# Designing a minibinder against ribosomal protein bL21

Our target is bL21, a protein of the large subunit of the bacterial ribosome.

Target sequence: MFAVIEANGKQIRVQEGDVLRLDRVTGGADQEVVFDRVLFAHDGNDFLAGSPLVQNATVTARILRQAKGRKVMVFHYKPKKRIRKRYGHRQPVTELRIEKIALS

The site is mostly strand. It includes nonpolar V4, L39, F40, F47 and A49, polar Q11, and charged E6 and R13, bordered by loops carrying R37 and G50 to P52.

We begin with a 73-residue helical minibinder: PFTEEKFLDFIRSIKRILQYLKENGKEVSEEFREIIYELLAIAKKYFSDAENREEIEREIDEVEKLIDELFNQ

Backbone model:
Amino acid sequence: MFAVIEANGKQIRVQEGDVLRLDRVTGGADQEVVFDRVLFAHDGNDFLAGSPLVQNATVTARILRQAKGRKVMVFHYKPKKRIRKRYGHRQPVTELRIEKIALS
Amino acid sequence: PFTEEKFLDFIRSIKRILQYLKENGKEVSEEFREIIYELLAIAKKYFSDAENREEIEREIDEVEKLIDELFNQ
């Protein structure tokens, strides 16, 4: 059983028990997050495709921690730029465990 | 059981998902593209002798065209 969800403008394949790292999702550790934008799923026997979303389908996840990702930019020359925060920025990420895929 | 008619509906739903992504200016991830191609390959094998084989293949071709358009944006 797996599902493909739309989160943060991306399509992500998920299975129950997966640990994911996504761009920031609001919430504290141990909080449930429900993804209700399911594009496609396989229930073990049959495929379900949305039009464009699979109705009555949800993916429940639990936040494991809020973290910072790797640095994403290196600037070559910036003594004249007073930019506040692109330099050396780590992107916020949320680590989650997929706990349940409900398809009905 | 998975009938030819149910599979045609499934392929058409995938086409609607791709049209939704296109209409909303969204990208198709490489992961999603690979999933779709795997499903289409299974369909080609499963329904190779189907009575509606030509219609199934035509719908598959349309999906492949759409996903190529979206992936190359």

The binder's first helix lies along target A49 to P52, the following loop meets Q11, and the second helix reaches R13, F40 and F47. All structures and effects here come from comparing computer-predicted interfaces, and none is measured. Each design changes the binder's best sequence so far, the parent sequence.

## Design 1: I17T and K26R

The calculation is indifferent to I17T with K26R, so the parent sequence stands. In the first helix, isoleucine rests against target L39, A49, G50 and P52. Threonine keeps L39 and hydrogen-bonds to the G50 backbone, perhaps offsetting the lost packing. In the loop, arginine preserves lysine's salt bridge to target E6.

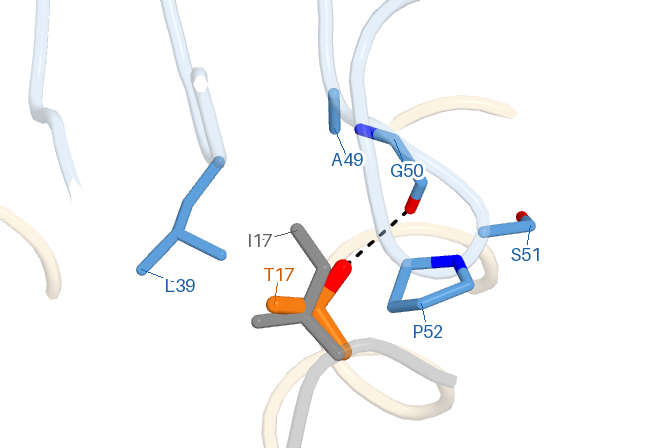
I17T beside target L39 and A49 to P52, with the old side chain gray, the new one orange and target residues blue. Dashes in these pictures mark polar contacts in a single prediction; the discussion ignores those that don't recur across predictions.

## Design 2: L21Q and V28A

L21Q with V28A is neither favored nor disfavored, and we leave it behind. Leucine in the first helix only grazes target E6 and Q11, whereas glutamine hydrogen-bonds to Q11. Loop position 28 stays peripheral. Elsewhere, binder R16 loses its bond to target S51, so gains and losses may cancel.

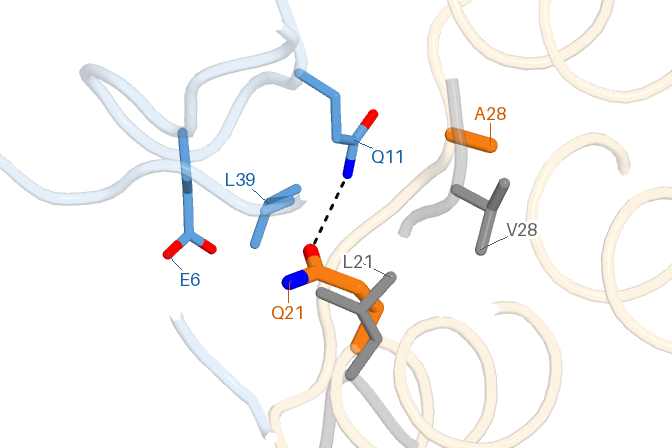
L21Q and V28A near target E6, Q11 and L39.

## Design 3: S13F

S13F is disfavored by the calculation and dropped. Serine in the first helix sits against target A49, but with phenylalanine the binder cannot be placed reliably. A rigid ring is probably hard to fit so close to the target's backbone.

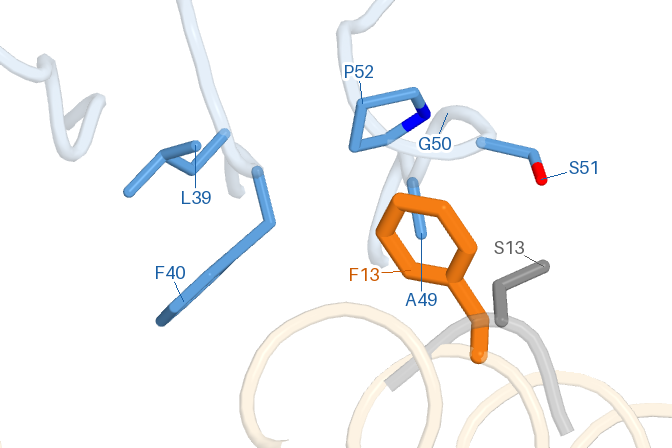
S13F near target L39, F40 and A49 to P52.

## Design 4: E31D

E31D makes no real difference, and the parent sequence stays. From the second helix, glutamate lies against target R13 and hydrogen-bonds to its backbone. The shorter aspartate holds no lasting contact, which suggests those interactions contribute little.

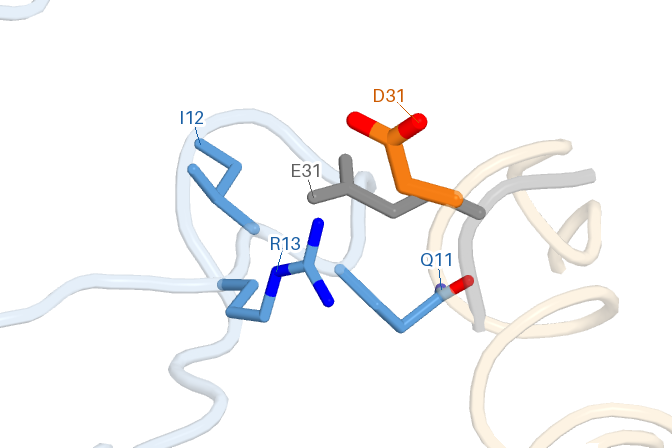
E31D beside target Q11, I12 and R13.

## Design 5: R16K and V28L

The calculation favors R16K with V28L, and both go forward. Lysine in the first helix still touches target S51, though without arginine's hydrogen bond. Leucine, like valine, merely brushes target Q11. Meanwhile binder S29 settles against Q11, binder F32 reaches target F40, and binder K26 no longer sits near the like charge of target R37. These shifts may explain the gain, but we cannot credit either substitution alone.

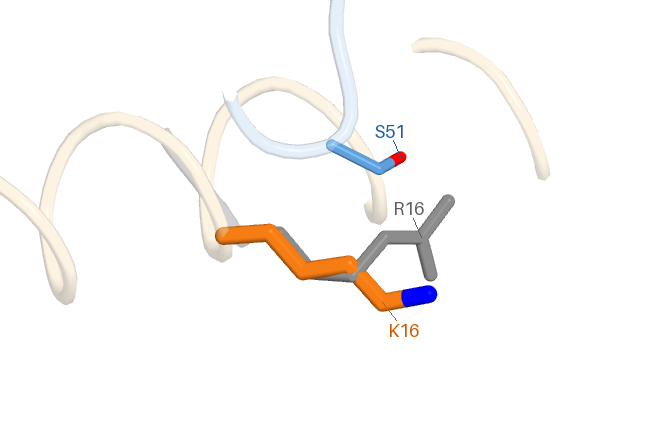
R16K beside target S51.

## Design 6: S13N

S13N is favored by the calculation and joins the parent sequence. Serine simply touches target A49. Asparagine also contacts G50 and hydrogen-bonds to S51 and the A49 backbone. Its amide seems well matched to the polar groups exposed where the target's strand becomes a loop.

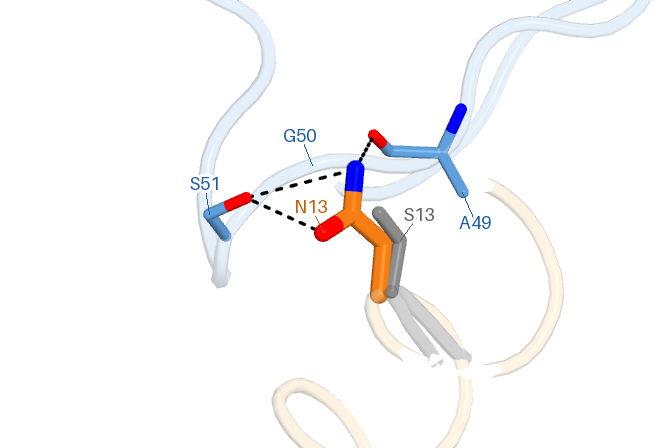
S13N beside target A49, G50 and S51.

## Design 7: F10Q

With F10Q, the calculation favors the change, and we carry it forward. Phenylalanine in the first helix lies against target F40, F47 and A49. Glutamine trades that packing for a hydrogen bond to the A49 backbone, while binder F32 gains contact with target L39. Even among aromatic neighbors, satisfying a strand's backbone can apparently be worth more than adding a ring.

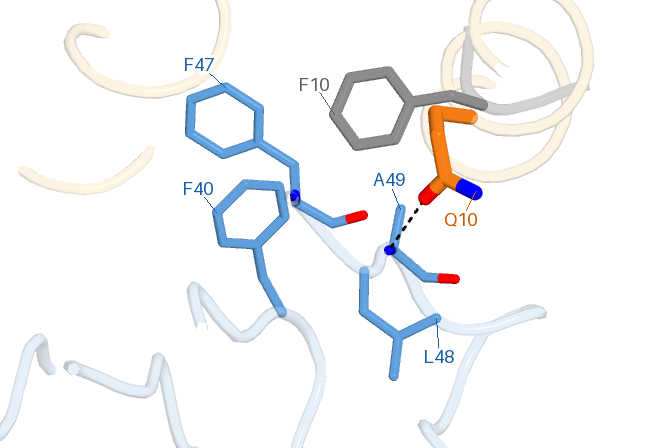
F10Q near target F40, F47, L48 and A49.

## Design 8: Q10W and I17F

Q10W with I17F is strongly disfavored and set aside. In the parent sequence, glutamine bonds to the target's A49 backbone, and isoleucine fits against L39, G50 and P52. The variant has no dependable placement. The rings may crowd the first helix off the target, though either substitution could be responsible.

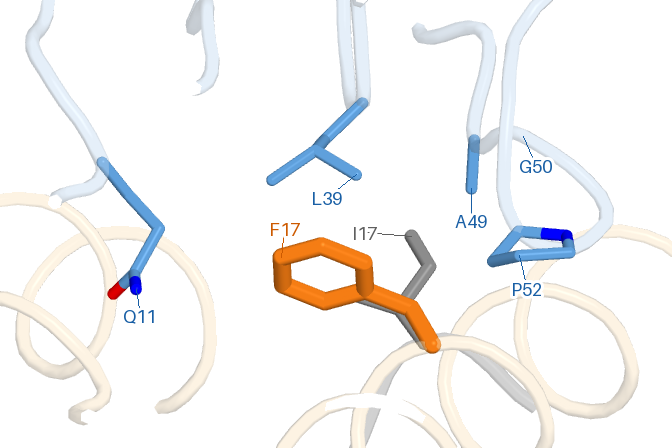
I17F, with the variant overlaid on the earlier design's pose, near target L39, A49, G50 and P52.

## Design 9: L28T and S29Q

The calculation strongly disfavors L28T with S29Q, so neither is kept. Loop position 28 remains marginal. Serine 29 hydrogen-bonds to both the backbone and side chain of target Q11, whereas with glutamine only the bond from the binder's own backbone survives. Binder F32 also loses target L39 and F40. A short hydroxyl side chain may be what seats this loop closely.

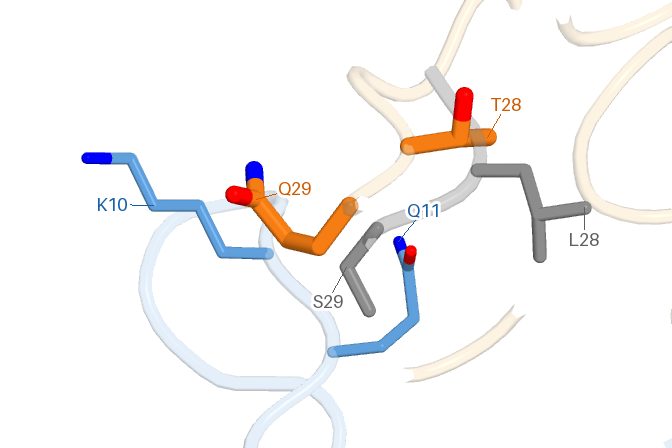
S29Q and L28T beside target K10 and Q11.

## Design 10: E31Y and F32N

E31Y with F32N is heavily disfavored, and the parent sequence remains. In the second helix, glutamate bonds to the target's R13 backbone, and phenylalanine nestles among V4, Q11, L39 and F40. No trustworthy complex emerges for the variant. Putting an amide into that largely nonpolar patch is a plausible cause, but tyrosine's bulk may matter too.

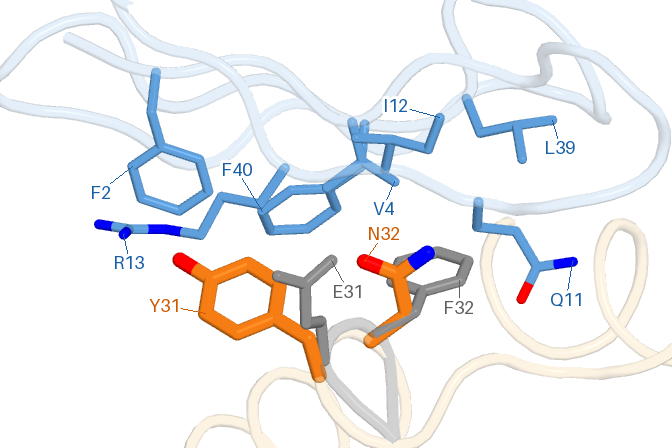
F32N and E31Y, with the variant overlaid on the earlier design's pose, near target V4, Q11, R13, L39 and F40.

## Design 11: I17W and E31W

For I17W with E31W, the calculation is strongly unfavorable, and we discard both. The binder's position becomes uncertain, with nothing reliable replacing isoleucine's fit against target L39, G50 and P52 or glutamate's bond to the R13 backbone. Crowding seems likely, although each position has received a ring only alongside another substitution.

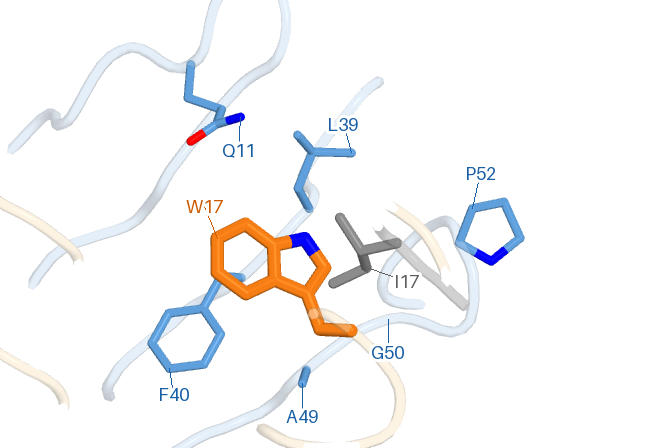
I17W near target L39, F40, A49, G50 and P52.

## Design 12: N13D and L21V

N13D with L21V is strongly disfavored by the calculation and goes no further. Aspartate keeps asparagine's hydrogen bond to target S51 but loses the one to the A49 backbone, as does binder Q10. Lacking the amide's NH₂, aspartate cannot donate to a backbone carbonyl, which may explain the loss. Valine also draws back from target Q11, which leucine now contacts, and could share the cost.

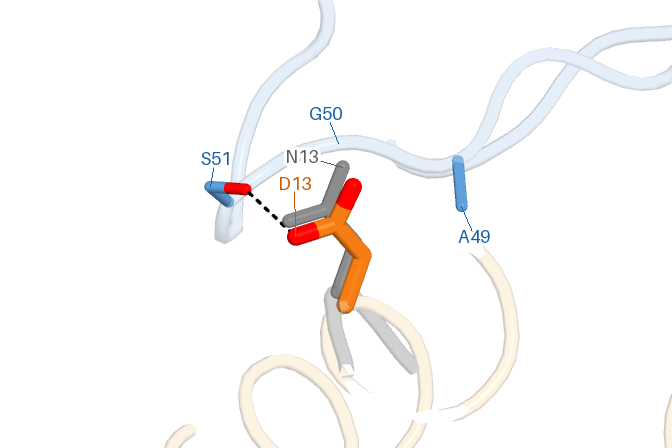
N13D beside target A49, G50 and S51.

## Design 13: P1S and L39V

P1S with L39V is favored, giving a new parent sequence. Neither residue at the binder's N-terminus holds on to the target. In the second helix, leucine touches target F47, while valine touches both F40 and F47. The compact, branched side chain may fit these rings better, though its effect is not separated from that of P1S.

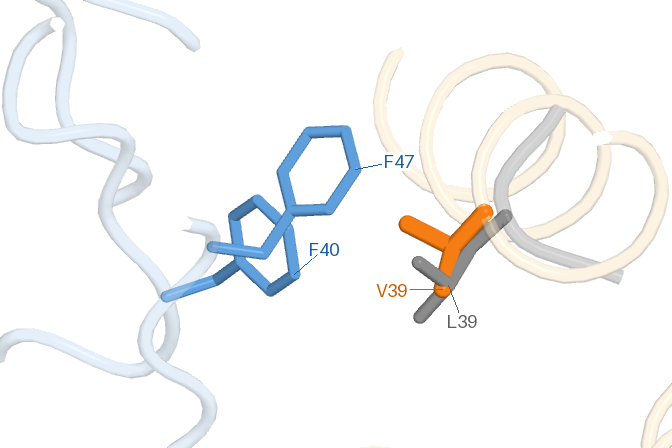
Binder substitution L39V beside target F40 and F47.

## Design 14: F2M

F2M leaves the calculation essentially unchanged and is not adopted. Near the binder's N-terminus, phenylalanine only skims target D46, while flexible methionine lies against D46 and F47. Extra contact at this edge seems to add little.

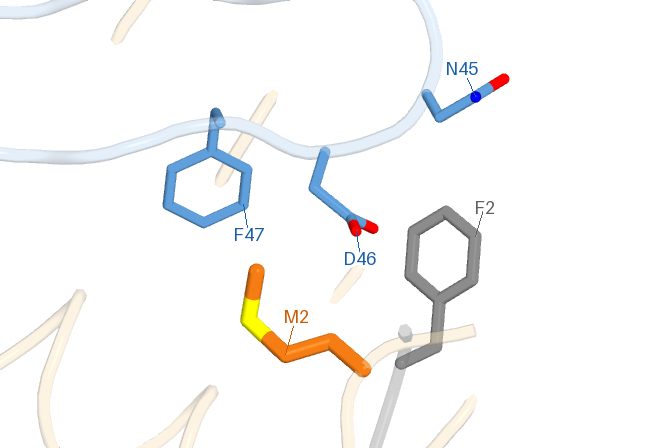
Binder substitution F2M near target N45, D46 and F47.

## Design 15: E57D and D68R

E57D with D68R comes out level, so we keep the parent sequence. Both positions lie in the third helix and have no persistent target contact before or after. Distance from the site probably explains why even a charge reversal is tolerated.

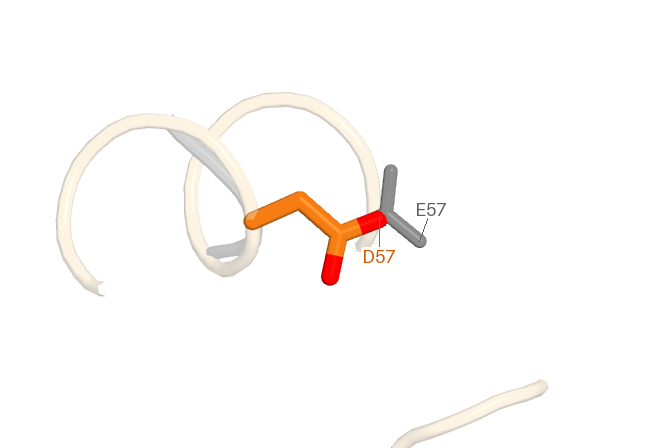
E57D, with no target residue near enough to be drawn.

## Design 16: Q10N and E27K

The calculation shows no preference for Q10N with E27K, and neither is retained. Asparagine keeps glutamine's bond to the target's A49 backbone, adds one to the F47 backbone, and touches both residues, so either amide seems suitable. Loop position 27 bonds to target Q11 through its own backbone, which lysine supplies as readily as glutamate.

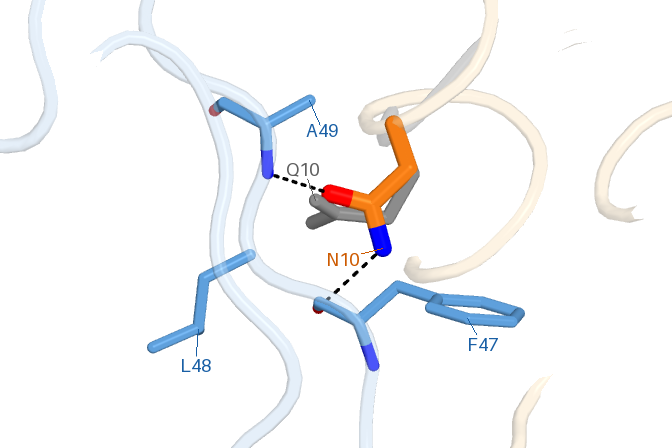
Q10N beside target F47, L48 and A49.

## Design 17: N13R and F32L

N13R with F32L is a neutral change, and the parent sequence holds. Arginine loses asparagine's contact with target G50 but preserves the A49 backbone bond. Position 13 can evidently take a large side chain, perhaps provided it is flexible and donates a hydrogen bond. Leucine at 32 keeps target V4 and Q11 while giving up L39 and F40, suggesting that an aromatic ring is not essential.

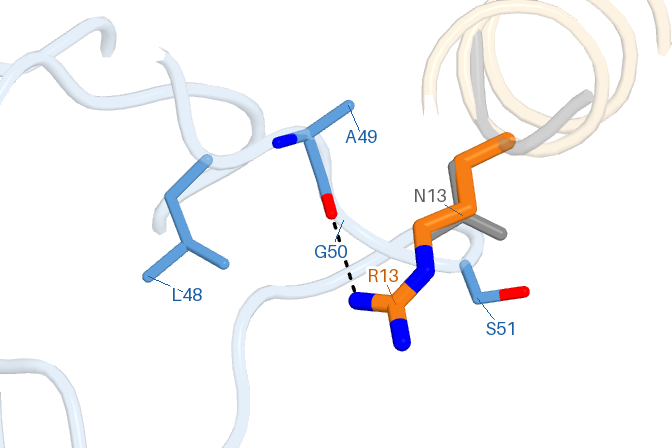
Binder substitution N13R near target L48 to S51.

## Design 18: S29T and I42F

The calculation disfavors S29T with I42F, and we drop the pair. Threonine preserves serine's hydrogen bonds to target Q11 and adds contact with K10. In the second helix, isoleucine touches target F47, but phenylalanine finds no stable partner. That loss may be the cause, although binder E31 also loses its bond to the target's R13 backbone.

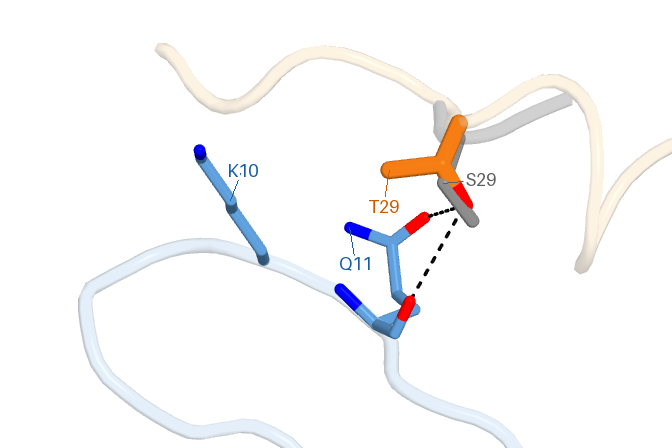
S29T beside target K10 and Q11.

## Design 19: I17T and K26L

I17T with K26L is neither favored nor disfavored, leaving the parent sequence in place. Threonine again exchanges some of isoleucine's packing for a bond to the target's G50 backbone, this time retaining P52. Leucine gives up lysine's salt bridge to target E6 and touches G9 instead, so that charge pair appears dispensable here.

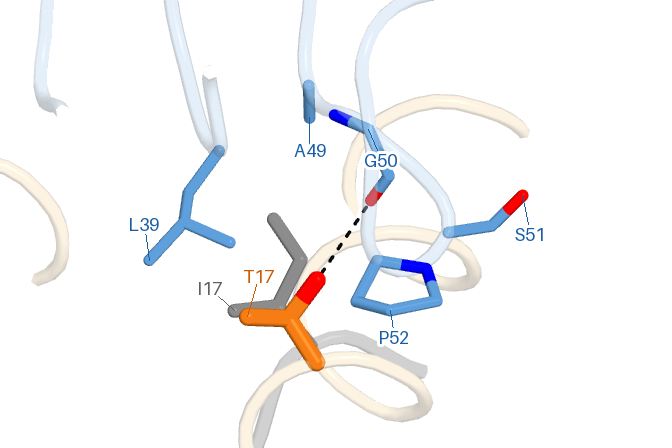
I17T beside target L39 and A49 to P52.

## What this target wants

The best sequence overall is design 13, carrying P1S, F10Q, S13N, R16K, V28L and L39V: SFTEEKFLDQIRNIKKILQYLKENGKELSEEFREIIYEVLAIAKKYFSDAENREEIEREIDEVEKLIDELFNQ

The calculation strongly favors it over the start and models its interface with confidence, though actual binding is untested.

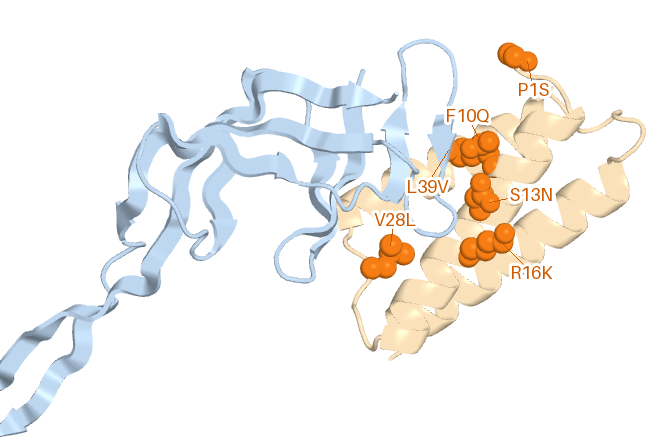
The final complex, with the target pale blue, the binder pale orange, and side chains that differ from the start as orange spheres.

The predictions favor hydrogen-bond donors at binder positions 10 and 13, facing the target's A49 backbone. The single substitutions F10Q and S13N give the clearest evidence. They also favor a modest side chain at 17, isoleucine or threonine, and a small hydroxyl residue at 29 to engage target Q11. Binder Y20 hydrogen-bonds to target E6 and R37, but is never varied.

Along the second helix, the predictions favor nonpolar side chains: phenylalanine or leucine at 32 against target V4, valine at 39 against F40 and F47, and isoleucine at 42 against F47. The salt bridge from binder position 26 and the charges tried at 27 and 68 seem to matter little.

The predictions argue against phenylalanine at binder position 13. More tentatively, because these come in pairs, they argue against tryptophan at 10, rings at 17, 31 and 42, aspartate at 13, glutamine at 29 and asparagine at 32.